# Nanobody design against a Sphingomonadaceae DUF2285 protein

An arginine on one of the target's helices stood out at this site, meeting both CDR1 and CDR3 of the starting nanobody (VHH). The target was a DUF2285 domain-containing protein from Sphingomonadaceae, or possibly one domain of it. All structures and binding outcomes here were computed, and none was measured.

Target sequence: MNSASFSETLPHCDHVTDYDLSHLRTYLQLLDIAAQGRIDWTEAVYQVFEIEPAEDPVRARRLYDAHLDRARWMTRHGYRQLAAFERTDPRFR

Starting nanobody: QVQLVESGGALVQPGGSLRLSCAASGFSIKYSLFRWYRQAPGKEREWVAGMIVLLGRTSYEDSVKGRFTISRDDARNTVYLQMNSLKPEDTAVYYCNVIDQGSYWGQGTQVTVSS

Here is the predicted structure of the unmutated complex.
Amino acid sequence: MNSASFSETLPHCDHVTDYDLSHLRTYLQLLDIAAQGRIDWTEAVYQVFEIEPAEDPVRARRLYDAHLDRARWMTRHGYRQLAAFERTDPRFR
Amino acid sequence: QVQLVESGGALVQPGGSLRLSCAASGFSIKYSLFRWYRQAPGKEREWVAGMIVLLGRTSYEDSVKGRFTISRDDARNTVYLQMNSLKPEDTAVYYCNVIDQGSYWGQGTQVTVSS
């Protein structure tokens, strides 16, 4: 179980963070699952975060909500910022 | 093991067209940020185009907008760059790059636009 890799809270932030850059796959997986509509949030947590929700349902729900909210922000705003960073940020050159 | 292999580079006359392929193995491109870069001799590598594969959202460097189109084939785990109206300034080695829990590069494919 890799609980240290995932934060239960992601503060509202109007720019792409280093945490975001290391969790792009997580965000896209959650968006994909949410768009399908066939898998409930506990199964999504099990698949994406690789933790058992029944062991700590409050933590599991907080992980899900925080990352899905951030993933939606990434879709609306963050990925556009990444395109700008690709021209100027050494990490993307 | 993650691997990207570019192909399709060739010598072509100005105004011509080429389609580059980037075949990925060892991971699914579905959950990745995919990019094309190019590097002319003696110059810095520069970003050309990008795609958020799941969302189908694309972006292009100003000098290639309207001439280049990025696309994908999920069944073949492959991303393409269709290059039309090629100019001598497009001459470069073209690299595909993916961000998916790390940054991975292909070995490049040479495009030469010359009369």

Numbering runs sequentially along each chain and follows no antibody scheme. The arginine was target R25, and the largely helical site also offered hydrophobic L24, L28, Y79 and F92 and charged D32, E86 and R87. Each trial made substitutions in the parent, the best nanobody up to that point.

Trial 1. After L54D+D100K, the binder was predicted to lose affinity relative to the parent. Binder L54 in CDR2 had packed against target L28 and D32, and D100 in CDR3 had formed a salt bridge with target R25. The variant could not be placed reliably. Each substitution brought like charges together, so either may have been responsible.

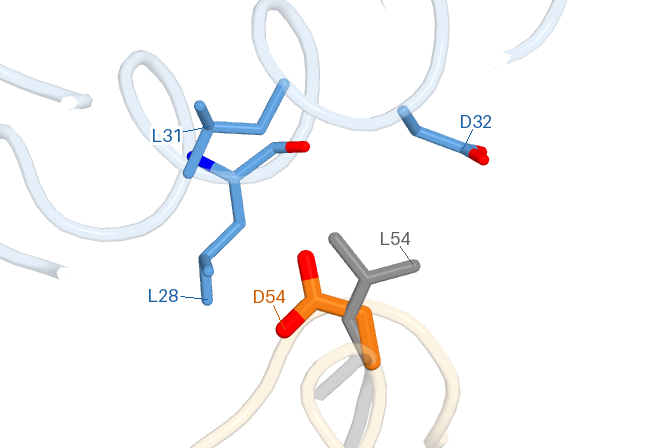
L54D, laid onto the parent's pose near target L28, L31 and D32, with the old side chain gray, the new one orange and target residues blue. These views use one predicted model apiece and draw its polar contacts as dashes; some don't hold up in repeat predictions, and the text doesn't count them.

Trial 2. According to the structural model, L55G greatly decreased binding. This CDR2 leucine had rested against target T75, and without it no dependable pose emerged. Glycine both removes a hydrophobic side chain and loosens the backbone, so the leucine may have supported the loop as well as the contact.

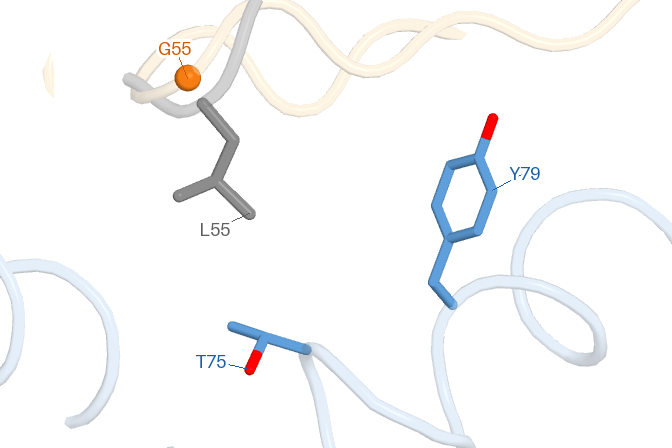
L55G beside target T75 and Y79.

Trial 3. The predicted effect of I99V on binding was neutral. In CDR3, isoleucine had packed on target L24 and F92, whereas the shorter valine reached only L24. That contact with F92 appeared dispensable, and the parent was retained.

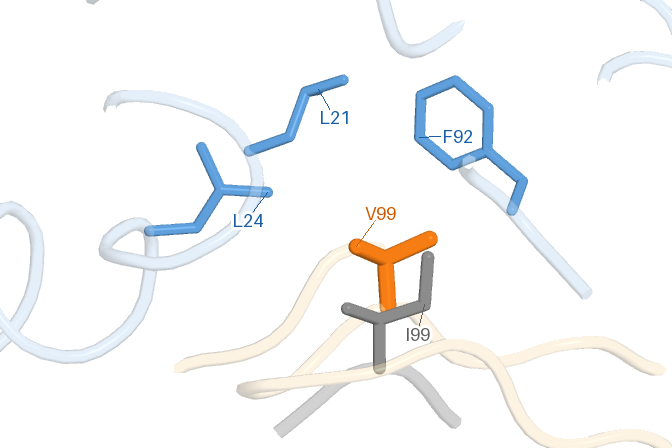
I99V with target L21, L24 and F92.

Trial 4. With R35K+D100G, the binder showed a computed gain in affinity and became the parent. In CDR1, K35 kept the arginine's salt bridge to target E86 but lost its packing on F92. Binder G100 gave up the salt bridge to target R25 and made backbone-to-backbone hydrogen bonds with L24 and R25. Glycine plausibly let CDR3 approach the helix more closely, though this trial did not separate the substitutions.

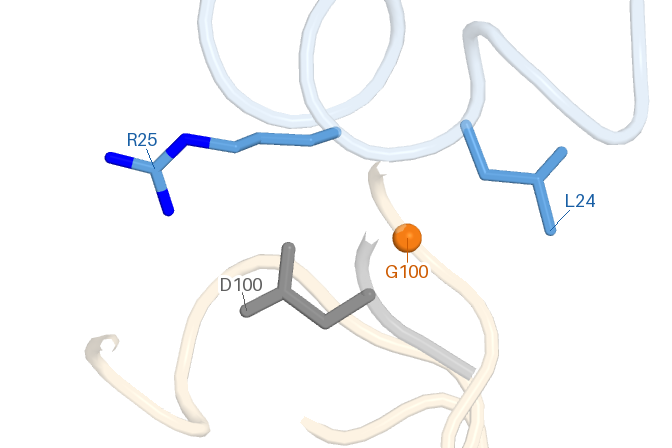
D100G next to target L24 and R25.

Trial 5. The model indicated that S28Q+K30R+Y31D sharply reduced binding. In the parent's CDR1, S28 had grazed target R25, K30 had paired with target D32, and Y31 had lain across target R25, L28, Q29 and D32, hydrogen bonding to the last. The variant had no credible pose. Replacing that ring with a negative charge near target D32 was the likeliest cause, but it was not tested alone.

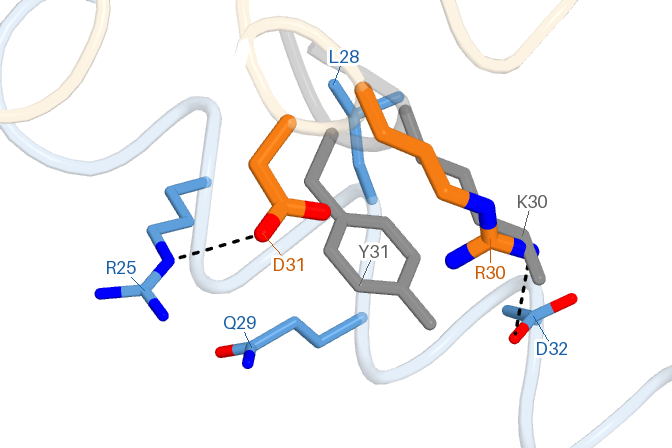
Y31D and K30R facing target R25, L28, Q29 and D32.

Trial 6. The computed effect of L54N+R57K+I99V was strongly detrimental. Binder N54 traded packing on target L28 and D32 for a hydrogen bond to the L28 backbone, while K57 in CDR2 kept the arginine's bond to the target T75 backbone. Binder V99 only brushed target L21 and L24, and binder W105 picked up target F92. Since I99V had been tolerated earlier, suspicion fell on the loss of hydrophobic packing at position 54.

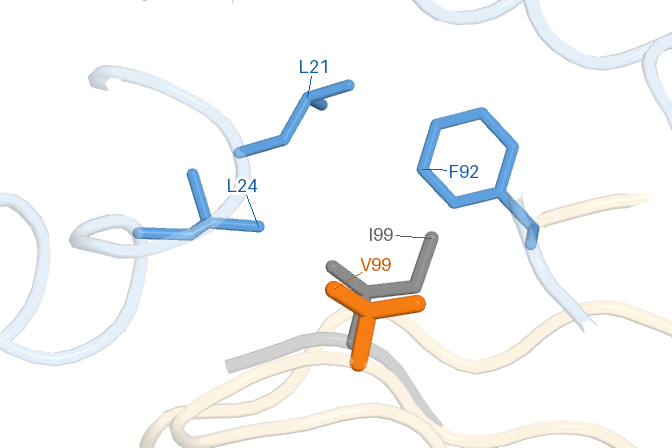
I99V near target L21, L24 and F92.

Trial 7. After R57F, the binder was expected to gain affinity, and the substitution was carried forward. The hydrogen bond to the target T75 backbone gave way to ring packing on target Y79. Binder L55 added contacts with target L28 and Y79, although binder L33 lost target L82. A more continuous hydrophobic face on CDR2 probably outweighed one polar bond.

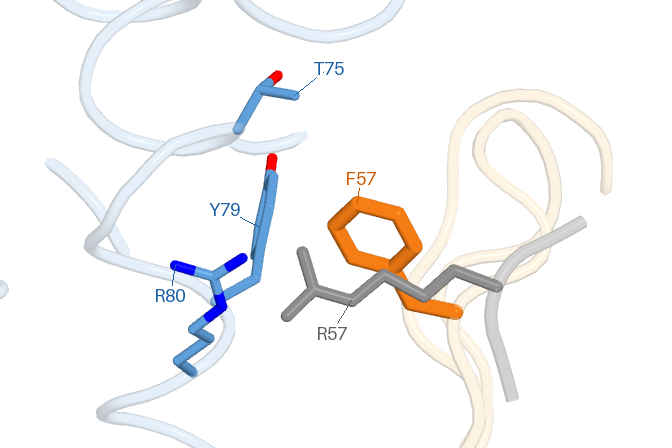
R57F alongside target T75, Y79 and R80.

Trial 8. In the model, Q101D decreased binding. The CDR3 glutamine had packed on and hydrogen bonded to target R25, but aspartate made only glancing contact with target S22 and R25. Framework W47 also lost its packing on target E86. In this setting the shorter side chain formed no salt bridge, so its charge apparently offered little compensation.

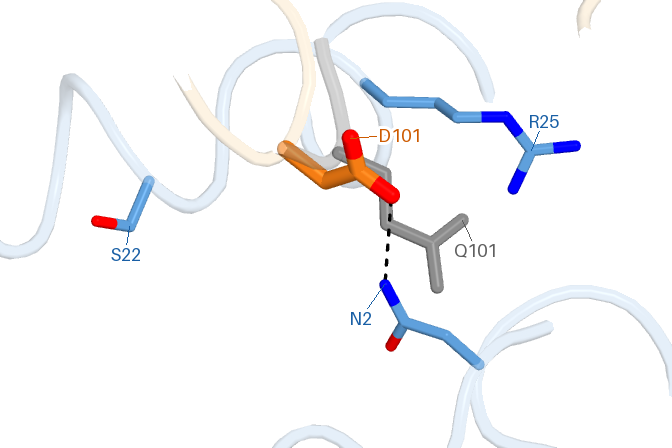
Q101D with target N2, S22 and R25.

Trial 9. The predicted effect of L33Y+F34V+Q101D was favorable, and all three entered the parent. In CDR1, Y33 kept the leucine's contact with target L24, added L82 and hydrogen bonded to E86. Binder position 34 had no persistent target contact before or after. This time binder D101 did form a salt bridge with target R25. New hydrogen bonds also joined binder S28 to target R25, through backbone, and framework Y37 to target E86. Tyrosine suited this mixed hydrophobic and acidic surface, but its share of the gain was not isolated. The value of D101 seemed to depend on its surroundings.

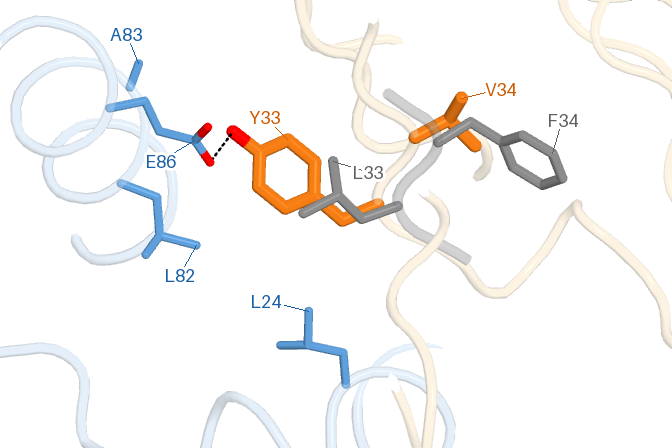
L33Y and F34V with target L24, L82, A83 and E86.

Trial 10. With S32T, the binder's predicted affinity matched the parent's. The CDR1 serine had lightly touched target R25 and L28, and threonine grazed only L28. The backbone hydrogen bond between binder S28 and target R25 disappeared at no evident cost. The parent stayed unchanged.

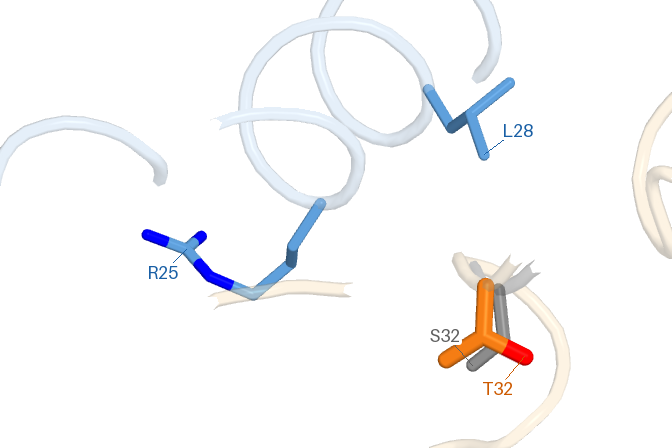
S32T beside target R25 and L28.

Trial 11. According to the model, S28D+S32N+I99Y weakened binding. Binder D28 lost the serine's contact with target R25, N32 hydrogen bonded to that arginine, and Y99 extended the packing from target L24 to L21 and F92. However, binder G100 lost both backbone bonds, and binder W47 left target R87. The larger residues at 32 or 99 may have displaced CDR3.

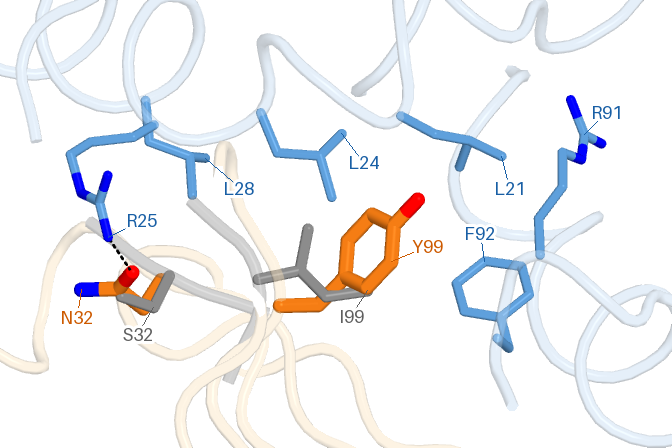
I99Y and S32N among target L21, L24, R25, L28, R91 and F92.

Trial 12. The computed effect of S32T+K35R+S103N was neutral, so none was kept. Binder R35 preserved the salt bridge to target E86, whose framework hydrogen bond passed from Y37 to W47. Binder T32 again grazed target L28, with binder S28 losing its bond to target R25. Position 103 in CDR3 had no lasting target contact with either residue.

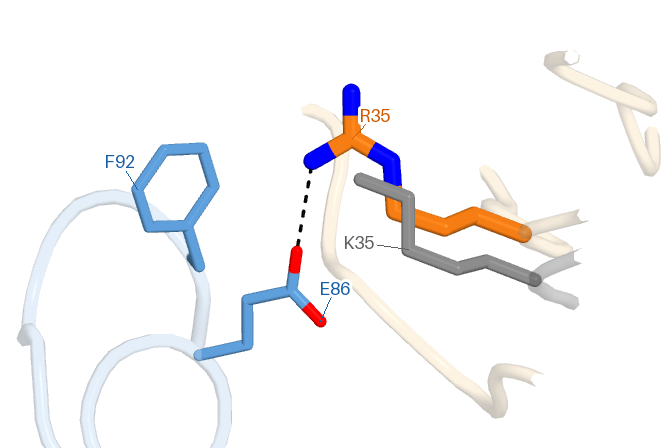
K35R near target E86 and F92.

Trial 13. After S32T+S103N, the binder again showed predicted parity with the parent. The contacts changed as they had for S32T alone, with binder N103 adding none. Comparison with trial 12 implied that lysine and arginine served equally at binder position 35. That pointed to D100G as the source of the gain in trial 4, albeit from a later background.

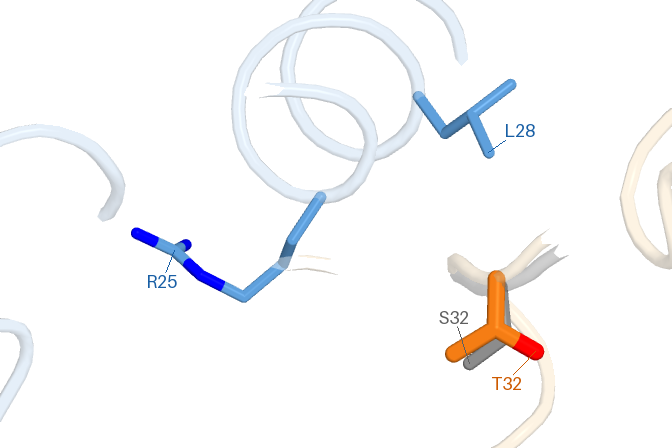
S32T, from the double substitution, with target R25 and L28.

Trial 14. The model suggested that S32D decreased binding. Where serine had made only light contact, the binder's new aspartate packed on target R25 and formed a salt bridge. Meanwhile binder D101 lost its own bridge to that arginine, and binder G100 lost its backbone bonds to target L24 and R25. As with asparagine in trial 11, engaging R25 from this position seemed to come at the expense of CDR3.

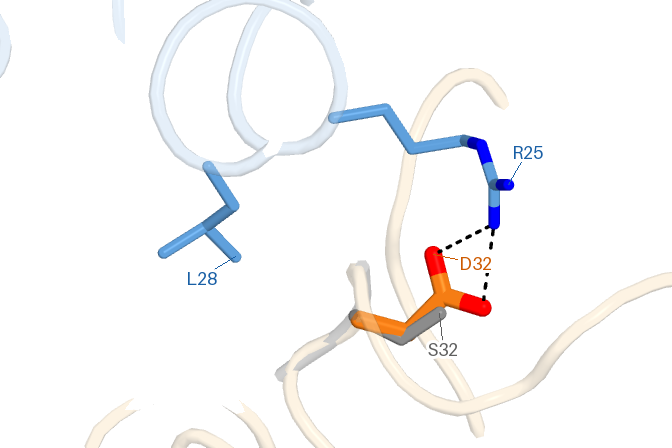
S32D facing target R25 and L28.

Trial 15. The predicted effect of S32T+T58I+S103N was neutral, and the parent stood. Binder T32 once more skimmed target L28, and the bond from binder S28 to target R25 was absent. Neither position 58 in CDR2 nor position 103 held a target contact before or after, consistent with their tolerance of change.

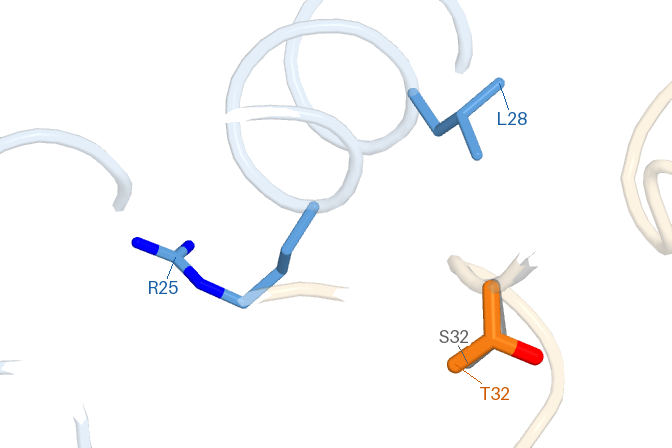
S32T, from the triple substitution, next to target R25 and L28.

Trial 16. With Y31W, the binder showed a modelled loss in affinity. Tryptophan covered the same target residues, R25, L28, Q29 and D32, but lacked the tyrosine's hydrogen bond to D32. Binder S28 also lost its bond to target R25. Because that loss had been tolerated with S32T, the missing hydroxyl was the more plausible explanation.

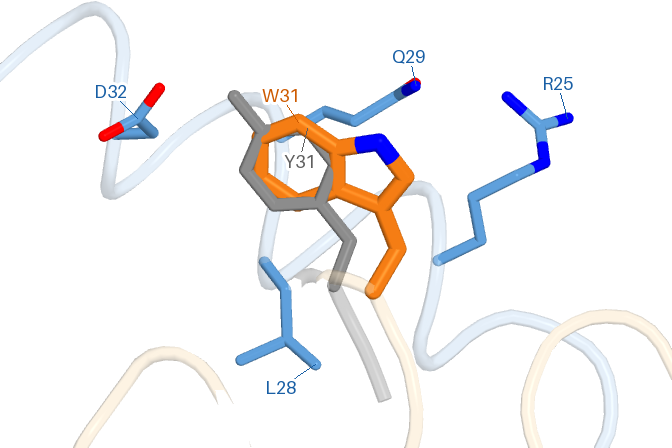
Y31W against target R25, L28, Q29 and D32.

The best design came from trial 9 and carried L33Y+F34V+R35K+R57F+D100G+Q101D. It was predicted to bind far better than the starting nanobody, with a confidently modelled interface.

Final nanobody: QVQLVESGGALVQPGGSLRLSCAASGFSIKYSYVKWYRQAPGKEREWVAGMIVLLGFTSYEDSVKGRFTISRDDARNTVYLQMNSLKPEDTAVYYCNVIGDGSYWGQGTQVTVSS

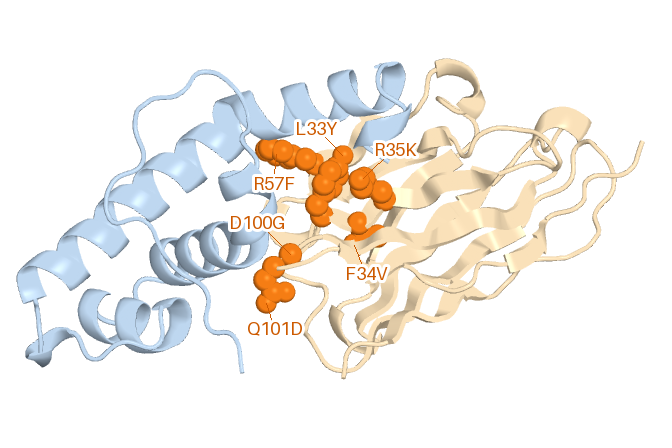
The final complex, with the target pale blue, the binder pale orange and side chains that differ from the start as orange spheres.

Overall, the predictions favored a hydrophobic CDR2, with binder L54, L55 and F57 covering target L28, T75 and Y79. In CDR1 they favored tyrosine at 31 to bond with target D32, which also paired with binder K30. Target E86 was well served by tyrosine at binder position 33 and either lysine or arginine at 35, while framework W47 packed on target E86 and R87. At target L24 and R25, the preferred CDR3 had isoleucine or valine at 99, glycine at 100 for backbone bonding, and aspartate at 101 only in company with binder Y33 and V34.

The predictions argued against polar residues at binder position 54, glycine at 55, and aspartate or tryptophan at 31, although the evidence for 54 and for aspartate at 31 came from combined substitutions. Binder position 32 was best left as serine or threonine, since side chains that bonded to target R25 from there coincided with the loss of CDR3's backbone hydrogen bonds.